# Nanobody design against a Parcubacteria nucleotidyltransferase domain

The target is a polymerase beta nucleotidyltransferase domain-containing protein from the unclassified Parcubacteria group.

Target sequence: MIKDEYIQQIKKVVEQVLGKKKVKVFLFGSATRQERFHDCGLGLVGKVSKPDVRRLQSIFEESVLPYKVDVVDFNQVSAVFKQNVFKQPIIWIKR

Starting nanobody, numbered sequentially: QVQLVQSGGGLVQAGGSLRLSCAASVRTIHFLSMGWYRQAPGKQRELVADIALSGDTNYADSGKGRFTISRDNAKNTVYLQMNRLKPEDTAVYYCHATRLGRGFEEAWGQGTQVTVSS

Predicted structure:
């Protein structure tokens, strides 16, 4: 399960890039439920823009976080993918 | 290590204007927050204004309505336009920026004197 210090770092980045935009953000995938994991999903819903997605991805790629952060625009994923993600625990980053 | 290089400042009469600039030594780094602090003699350093990557701004009450912060993300540069300056705005102004490295890292500019004469 992802450590709180990394959650706070992700929260700060999200706040800085998205600000007051009407975009909700959450962590998903094995990072929210498993002690060991390789990737962390960062899901975006709402008025998501491609420049913001690319900015978030670039910042996380430059960071020294101990795992890969995959930024996912949930407006662009299949209904089945959404359903599978929301059947498992998520951690809200920005409401 | 990333350096923040400031320019602008100086002596101005009350009611005048100054524009402060601050640029990072490297342009490929993503800074999160950028902003300005000031420190008058005998006082603690205080926030003047900051600006997020999103462009969202935050101003201290002392400069609200008179000061405007802006940033150019491509140049990693932050600006402070100071209008209707008062003698109480006299201070050393410091550029400040944060980034995500091993944790949250911050950088400070060298400081620039702003002196507002009555």
């Amino acid at each position: 399960m992802i450590k709180d210090e990394y959650i706070q770092q992700i929260k700060k980045v999200v706040e800085q890039v998205l600000g007051k935009k009407k975009v909700k953000v959450f962590l998903f995938g094995s990072a929210t439920r498993q002690e060991r994991f390789h990737d962390c999903g960062l899901g975006l819903v709402g008025k998501v823009s491609k420049p913001d997605v690319r900015r978030l991805q670039s910042i996380f790629e430059e960071s020294v976080l101990p795992y890969k952060v995959d930024v996912v625009d949930f407006n662009q994923v299949s209904a089945v993918f959404k359903q599978n993600v929301f059947k498992q625990p998520i951690i809200w980053i920005k409401r | 290590q990333v350096q923040l290089v400031q320019s602008g400042g100086g002596l101005v009469q009350a009611g005048g204007s100054l524009r402060l600039s601050c640029a990072a030594s490297v342009r490929t780094i993503h800074f999160l927050s950028m902003g300005w602090y000031r420190q008058a003699p005998g006082k603690q350093r205080e926030l003047v204004a900051d600006i997020a990557l999103s462009g969202d701004t935050n101003y201290a009450d002392s400069g609200k309505g008179r000061f405007t912060i802006s940033r150019d993300n491509a140049k990693n540069t932050v600006y402070l336009q100071m209008n209707r300056l008062k003698p109480e705005d006299t201070a050393v102004y410091y550029c400040h920026a944060t980034r995500l490295g091993r944790g949250f890292e911050e950088a400070w500019g060298q400081g620039t004197q702003v002196t507002v004469s009555s």

All structures and effects described here are computed predictions, and real binding may differ.

## 1. G101R

Gly101, in the binder's CDR3, only grazes the target's Val64. With arginine here, the modelled interaction gets stronger. Arg101 hydrogen-bonds to the backbone of the target's Glu62 and pairs backbone to backbone with Val64, while the binder's Leu32 and Leu100 gain contact with the target's Ile59 and Phe60, respectively. Replacing a flexible glycine probably steadies the loop. G101R enters the parent sequence.

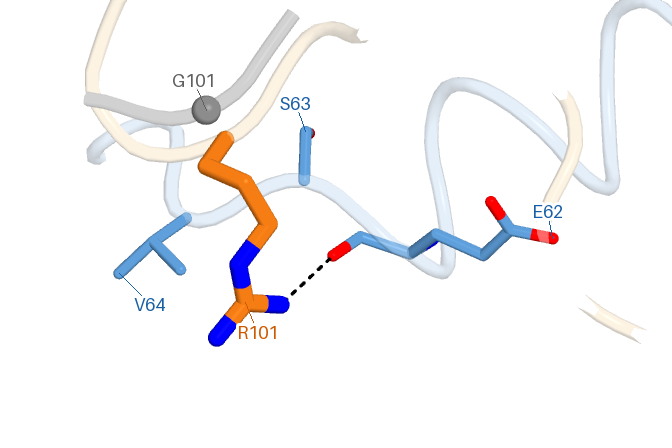
G101R beside target Glu62, Ser63 and Val64, with the old side chain gray, the new one orange and target residues blue. These views use one predicted model apiece and draw its polar contacts as dashes; the text follows the consensus of the predictions, so the two can differ.

## 2. H30Y

His30 in CDR1 rests against the target's Ile59 and Glu62 and hydrogen-bonds to the latter. Tyrosine is predicted to be tolerated, with no clear gain, so the parent sequence stands. Tyr30 lies along the target's Arg55, Ser58 and Ile59, and this ring packing may offset the lost bonds to Glu62.

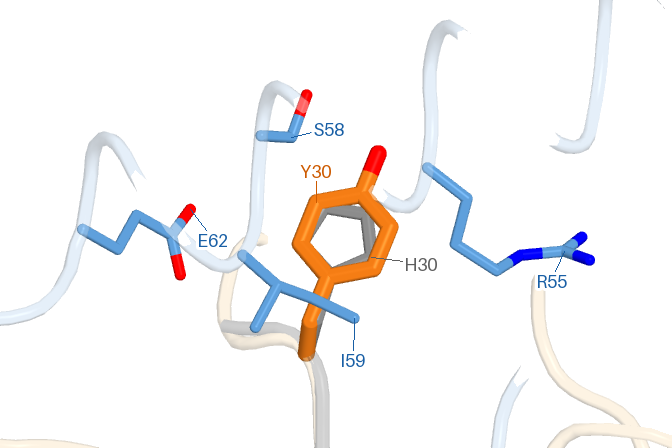
H30Y with target Arg55, Ser58, Ile59 and Glu62.

## 3. H30R

Arginine now replaces the same histidine beside the target's Ile59 and Glu62. This mutant comes out far behind in the prediction and has no reliable binding position. Although arginine could in principle pair with Glu62, the site seems to prefer a flat ring, and the target's nearby Arg55 may repel a positive charge.

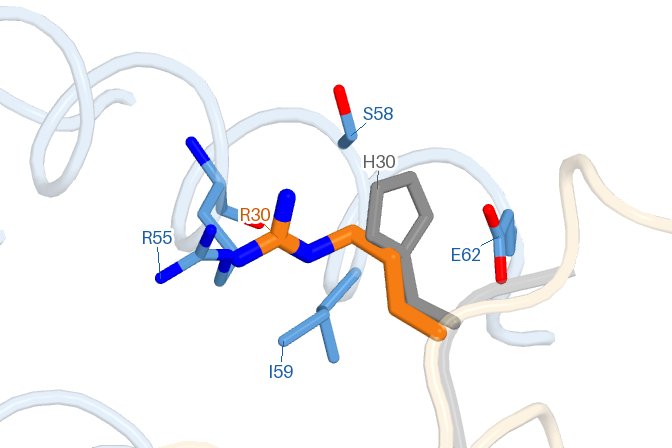
H30R overlaid on the parent's pose, with target Arg55, Ser58, Ile59 and Glu62.

## 4. S54V

Ser54 in CDR2 makes a backbone-to-backbone hydrogen bond with the target's Gln16. Valine is predicted to be severely damaging, leaving the binder's placement uncertain. It branches at the beta carbon, right next to the main chain, and may disfavor the loop shape that this bond requires.

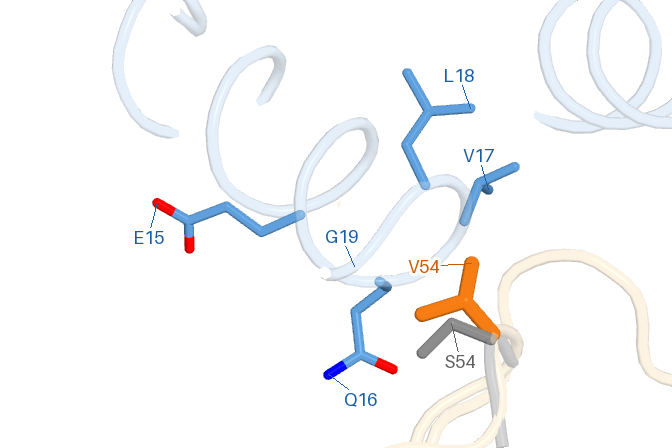
S54V overlaid on the parent's pose, with target residues Glu15 through Gly19.

## 5. L100Y

Leu100 in CDR3 sits among the target's Gln9, Val13, Phe60 and Ser63. With tyrosine, the modelled interaction is essentially unchanged, and leucine stays. Tyr100 hydrogen-bonds to Gln9 and also reaches the target's Ile59 and Leu65, while the binder's Asp56 picks up the target's Lys20. However, the binder's His30 loses its hold on Glu62, so gains and losses appear to cancel.

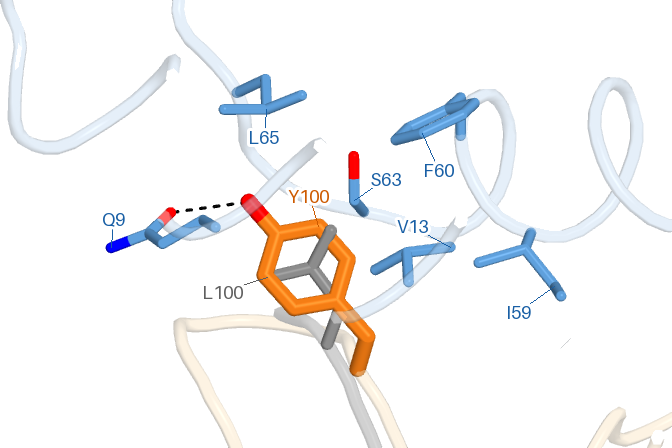
L100Y with target Gln9, Val13, Ile59, Phe60, Ser63 and Leu65.

## 6. S54H

Ser54, whose backbone bonds to the target's Gln16, becomes histidine. The mutant comes out ahead in the prediction. His54 keeps that bond, adds one to the target's Glu15 and lies against Gln16 and Gly19. The binder's neighboring Leu53 trades a backbone pairing with Gln16 for packing. The polar ring probably helps by extending the interface without branching beside the main chain. S54H joins G101R in the parent sequence.

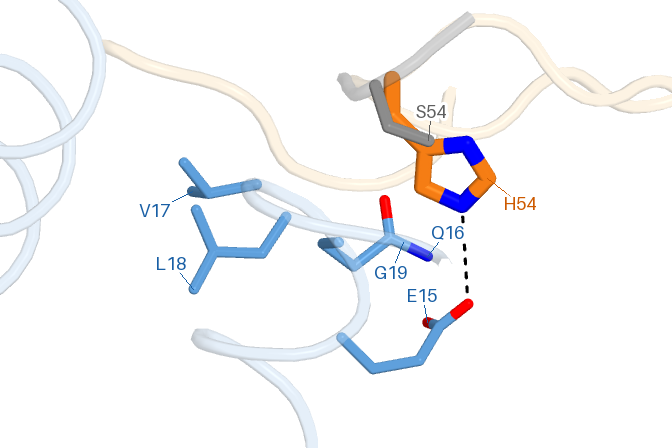
S54H with target residues Glu15 through Gly19.

## 7. L32I

Leu32 in CDR1, which touches the target's Gln16 and Ile59, becomes its isomer isoleucine. The modelled interaction gets weaker. Ile32 touches the same residues, but the binder loses the hydrogen bonds from its Ser33 backbone to Gln16 and from His54 to Glu15. The different branching may nudge these neighbors out of alignment.

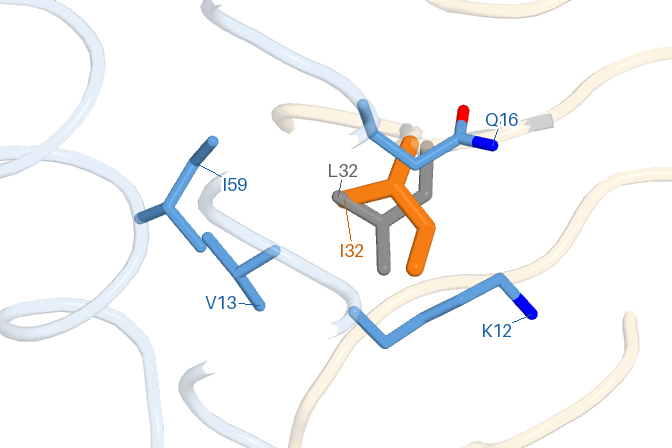
L32I with target Lys12, Val13, Gln16 and Ile59.

## 8. F104A

Phe104 in CDR3 leans against the target's Gln9 and Lys12. Trimming it to alanine is predicted to be highly damaging, and no dependable complex emerges. A methyl group is probably too short to cover the nonpolar stems of these polar side chains.

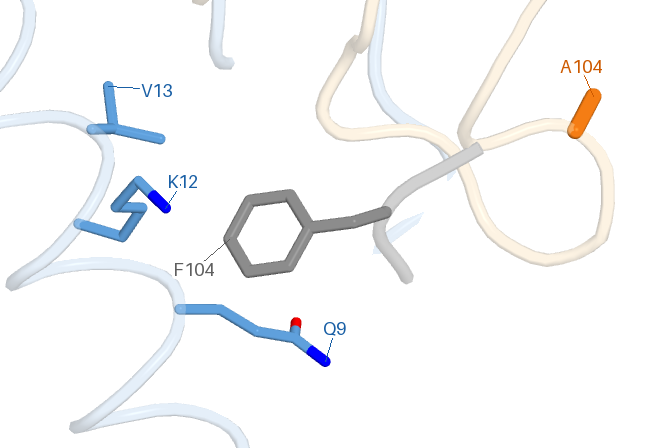
F104A overlaid on the parent's pose, with target Gln9, Lys12 and Val13.

## 9. L32F

Phenylalanine replaces the binder's Leu32 next to the target's Gln16 and Ile59. The modelled interaction gets much weaker. The binder adopts a different pose, in which Phe32 has no consistent partner. The ring is likely too bulky, and together with L32I this suggests a space closely fitted to leucine.

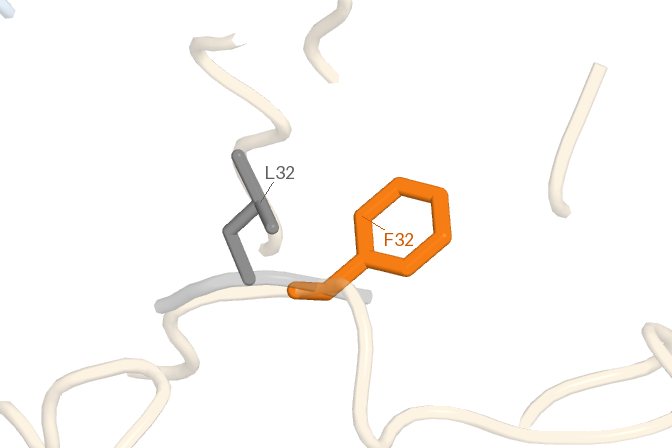
L32F with the parent binder overlaid on the new pose, where no target residue is close enough to draw.

## 10. R101P

The binder's Arg101, which hydrogen-bonds to the main chain of the target's Glu62 and Val64, becomes proline. The mutant falls far behind in the prediction, with no well-defined pose. Proline lacks a backbone NH and restricts the loop's shape, either of which could break the pairing with Val64. Stiffness alone does not seem to be what this position needs.

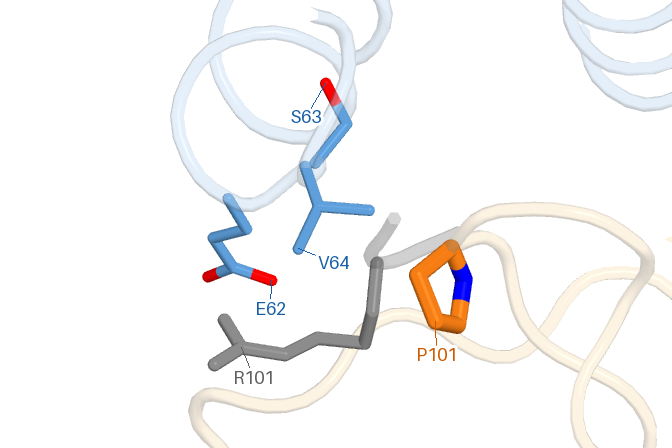
R101P with target Glu62, Ser63 and Val64.

## 11. I29L

Ile29 in CDR1 makes only glancing contact with the target's Glu62. Leucine is predicted to be tolerated but brings no advantage, so isoleucine stays. Leu29 is just as marginal to the interface, which may explain why a similar hydrophobic side chain serves equally well.

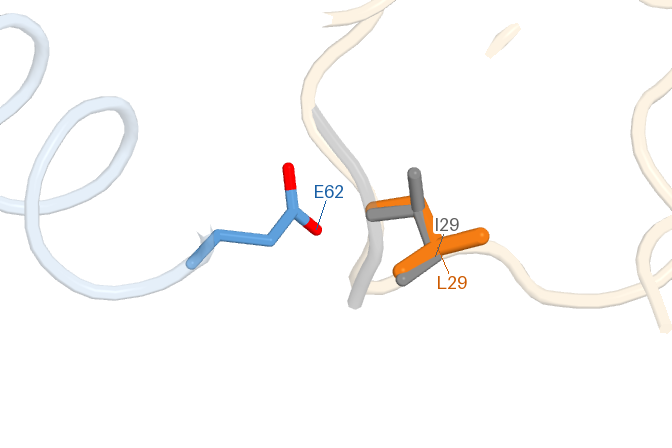
I29L with target Glu62.

## 12. L100I

In the current parent sequence, Leu100 nestles among the target's Gln9, Val13, Phe60, Ser63 and Leu65. Isoleucine is predicted to be very damaging, and the binder can no longer be placed with confidence. Since the larger tyrosine is accepted, size is an unlikely cause. Branching at the beta carbon may distort CDR3 or keep the side chain from reaching into this hydrophobic patch.

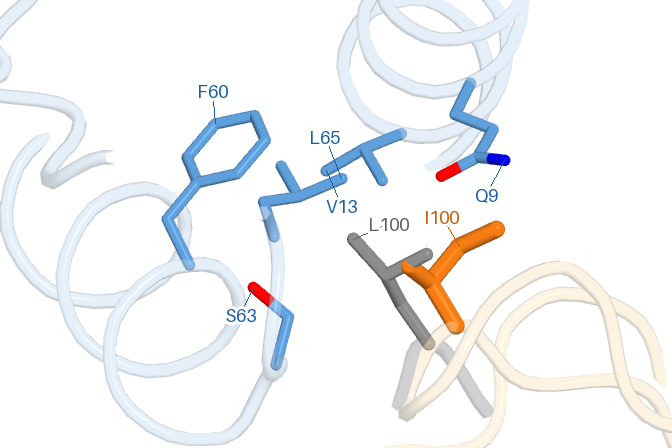
L100I with target Gln9, Val13, Phe60, Ser63 and Leu65.

## 13. F104L

The binder's Phe104, lying against the target's Gln9 and Lys12, becomes leucine. This change is predicted to be advantageous. Leu104 keeps the same partners, while the binder's Leu100 gains contact with the target's Ile59 and Arg101 loses its bond to the Glu62 backbone. The contacts do not fully explain the gain, but leucine may supply the cover that alanine lacks while letting CDR3 settle more closely. F104L is carried into the parent sequence.

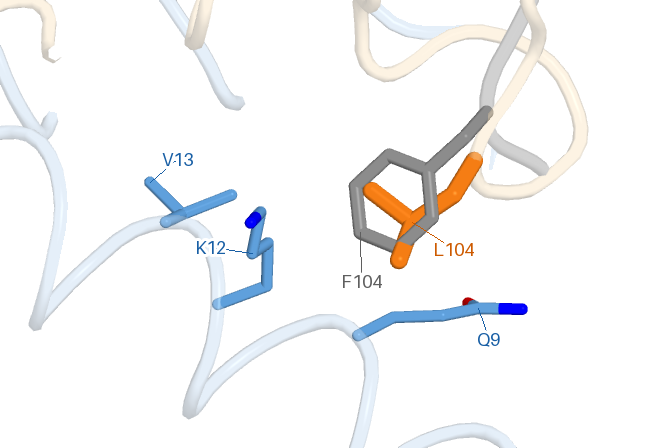
F104L with target Gln9, Lys12 and Val13.

## 14. L104K

Lysine replaces the new Leu104 opposite the target's Gln9 and Lys12. The modelled interaction gets far weaker, and the pose becomes unreliable. Lysine has enough length, but its positive charge would sit near Lys12, so repulsion and poorer hydrophobic packing are plausible causes.

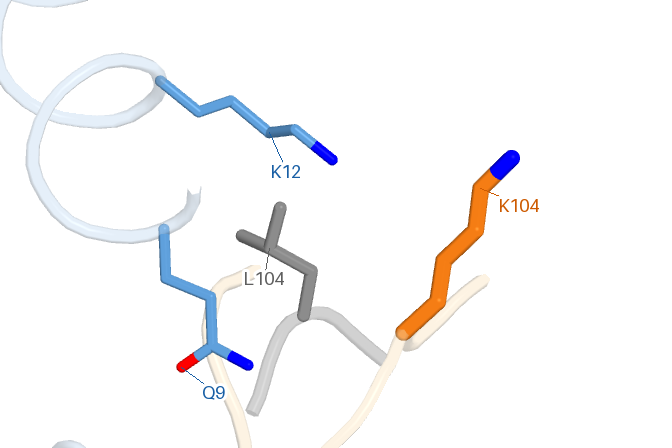
L104K with target Gln9 and Lys12.

## 15. L53T

Leu53 in CDR2 contacts the target's Gln16 and Arg55, and hydrogen-bonds to Gln16 through its backbone. Threonine comes out behind in the prediction. Thr53 nevertheless keeps these contacts, adds a backbone pairing with Gln16 and touches the target's Val17, while the binder's His30 and His54 also gain neighbors. The contacts do not account for the decline, although the smaller, polar threonine may bury less hydrophobic surface.

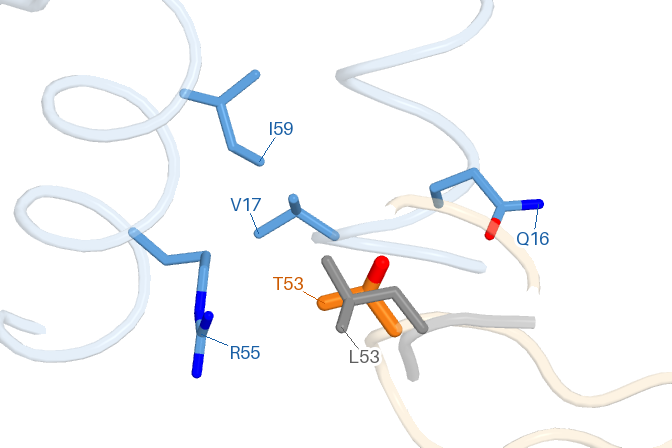
L53T with target Gln16, Val17, Arg55 and Ile59.

## 16. I29K

The binder's Ile29, only brushing the target's Glu62, becomes lysine. The prediction puts this mutant far behind. Lys29 finds no lasting partner, the binder's His30 loses its backbone bond to Glu62, and Leu32 leaves the target's Ile59. Since leucine is tolerated here, a hydrophobic residue may be needed to support CDR1 itself.

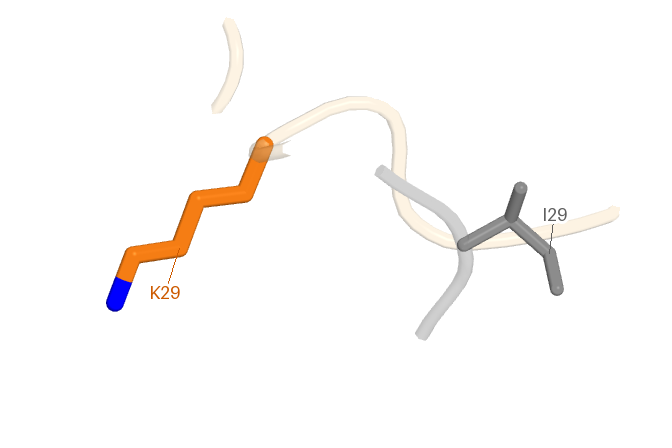
I29K with the parent binder overlaid on the new pose, where no target residue is close enough to draw.

## What this target wants from a binder

The best design carries S54H+G101R+F104L. It comes out far ahead of the starting nanobody in the prediction, with a confidently modelled interface.

Final sequence: QVQLVQSGGGLVQAGGSLRLSCAASVRTIHFLSMGWYRQAPGKQRELVADIALHGDTNYADSGKGRFTISRDNAKNTVYLQMNRLKPEDTAVYYCHATRLRRGLEEAWGQGTQVTVSS

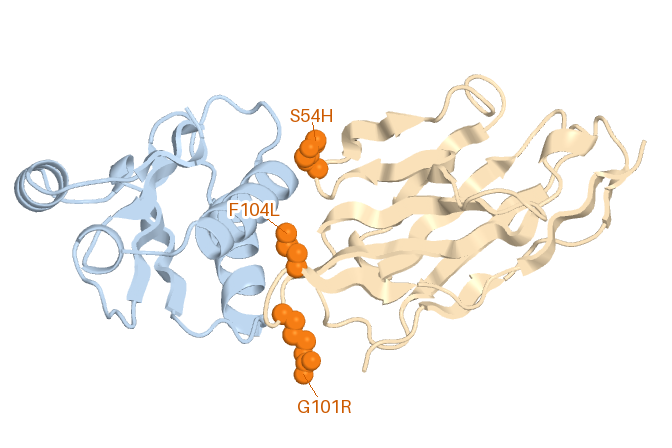
The final complex, with the target pale blue, the binder pale orange and the side chains that differ from the start as orange spheres.

The predictions favor hydrophobic packing flanked by backbone hydrogen bonds. The binder's Leu32 and Leu100 cover the target's Val13 and Ile59, with Leu100 extending to Phe60, Ser63 and Leu65. On one flank, the binder's Ser33, Leu53 and His54 hold the target's Gln16 through their backbones, and His54 also bonds to Glu15. On the other, the binder's Arg101 pairs with the main chain of the target's Val64 and Leu65, Arg102 rests against Val64, and His30 bonds to Glu62.

For binder side chains, the predictions favor leucine at 32 and 53, leucine or tyrosine at 100, histidine at 54 and arginine at 101. They also favor a ring at 30, an aliphatic residue at 29 and a medium-sized hydrophobic residue at 104, facing the target's Gln9 and Lys12. They argue against beta-branched residues at 32, 53, 54 and 100, positive charge at 29, 30 and 104, phenylalanine at 32, proline at 101 and alanine at 104.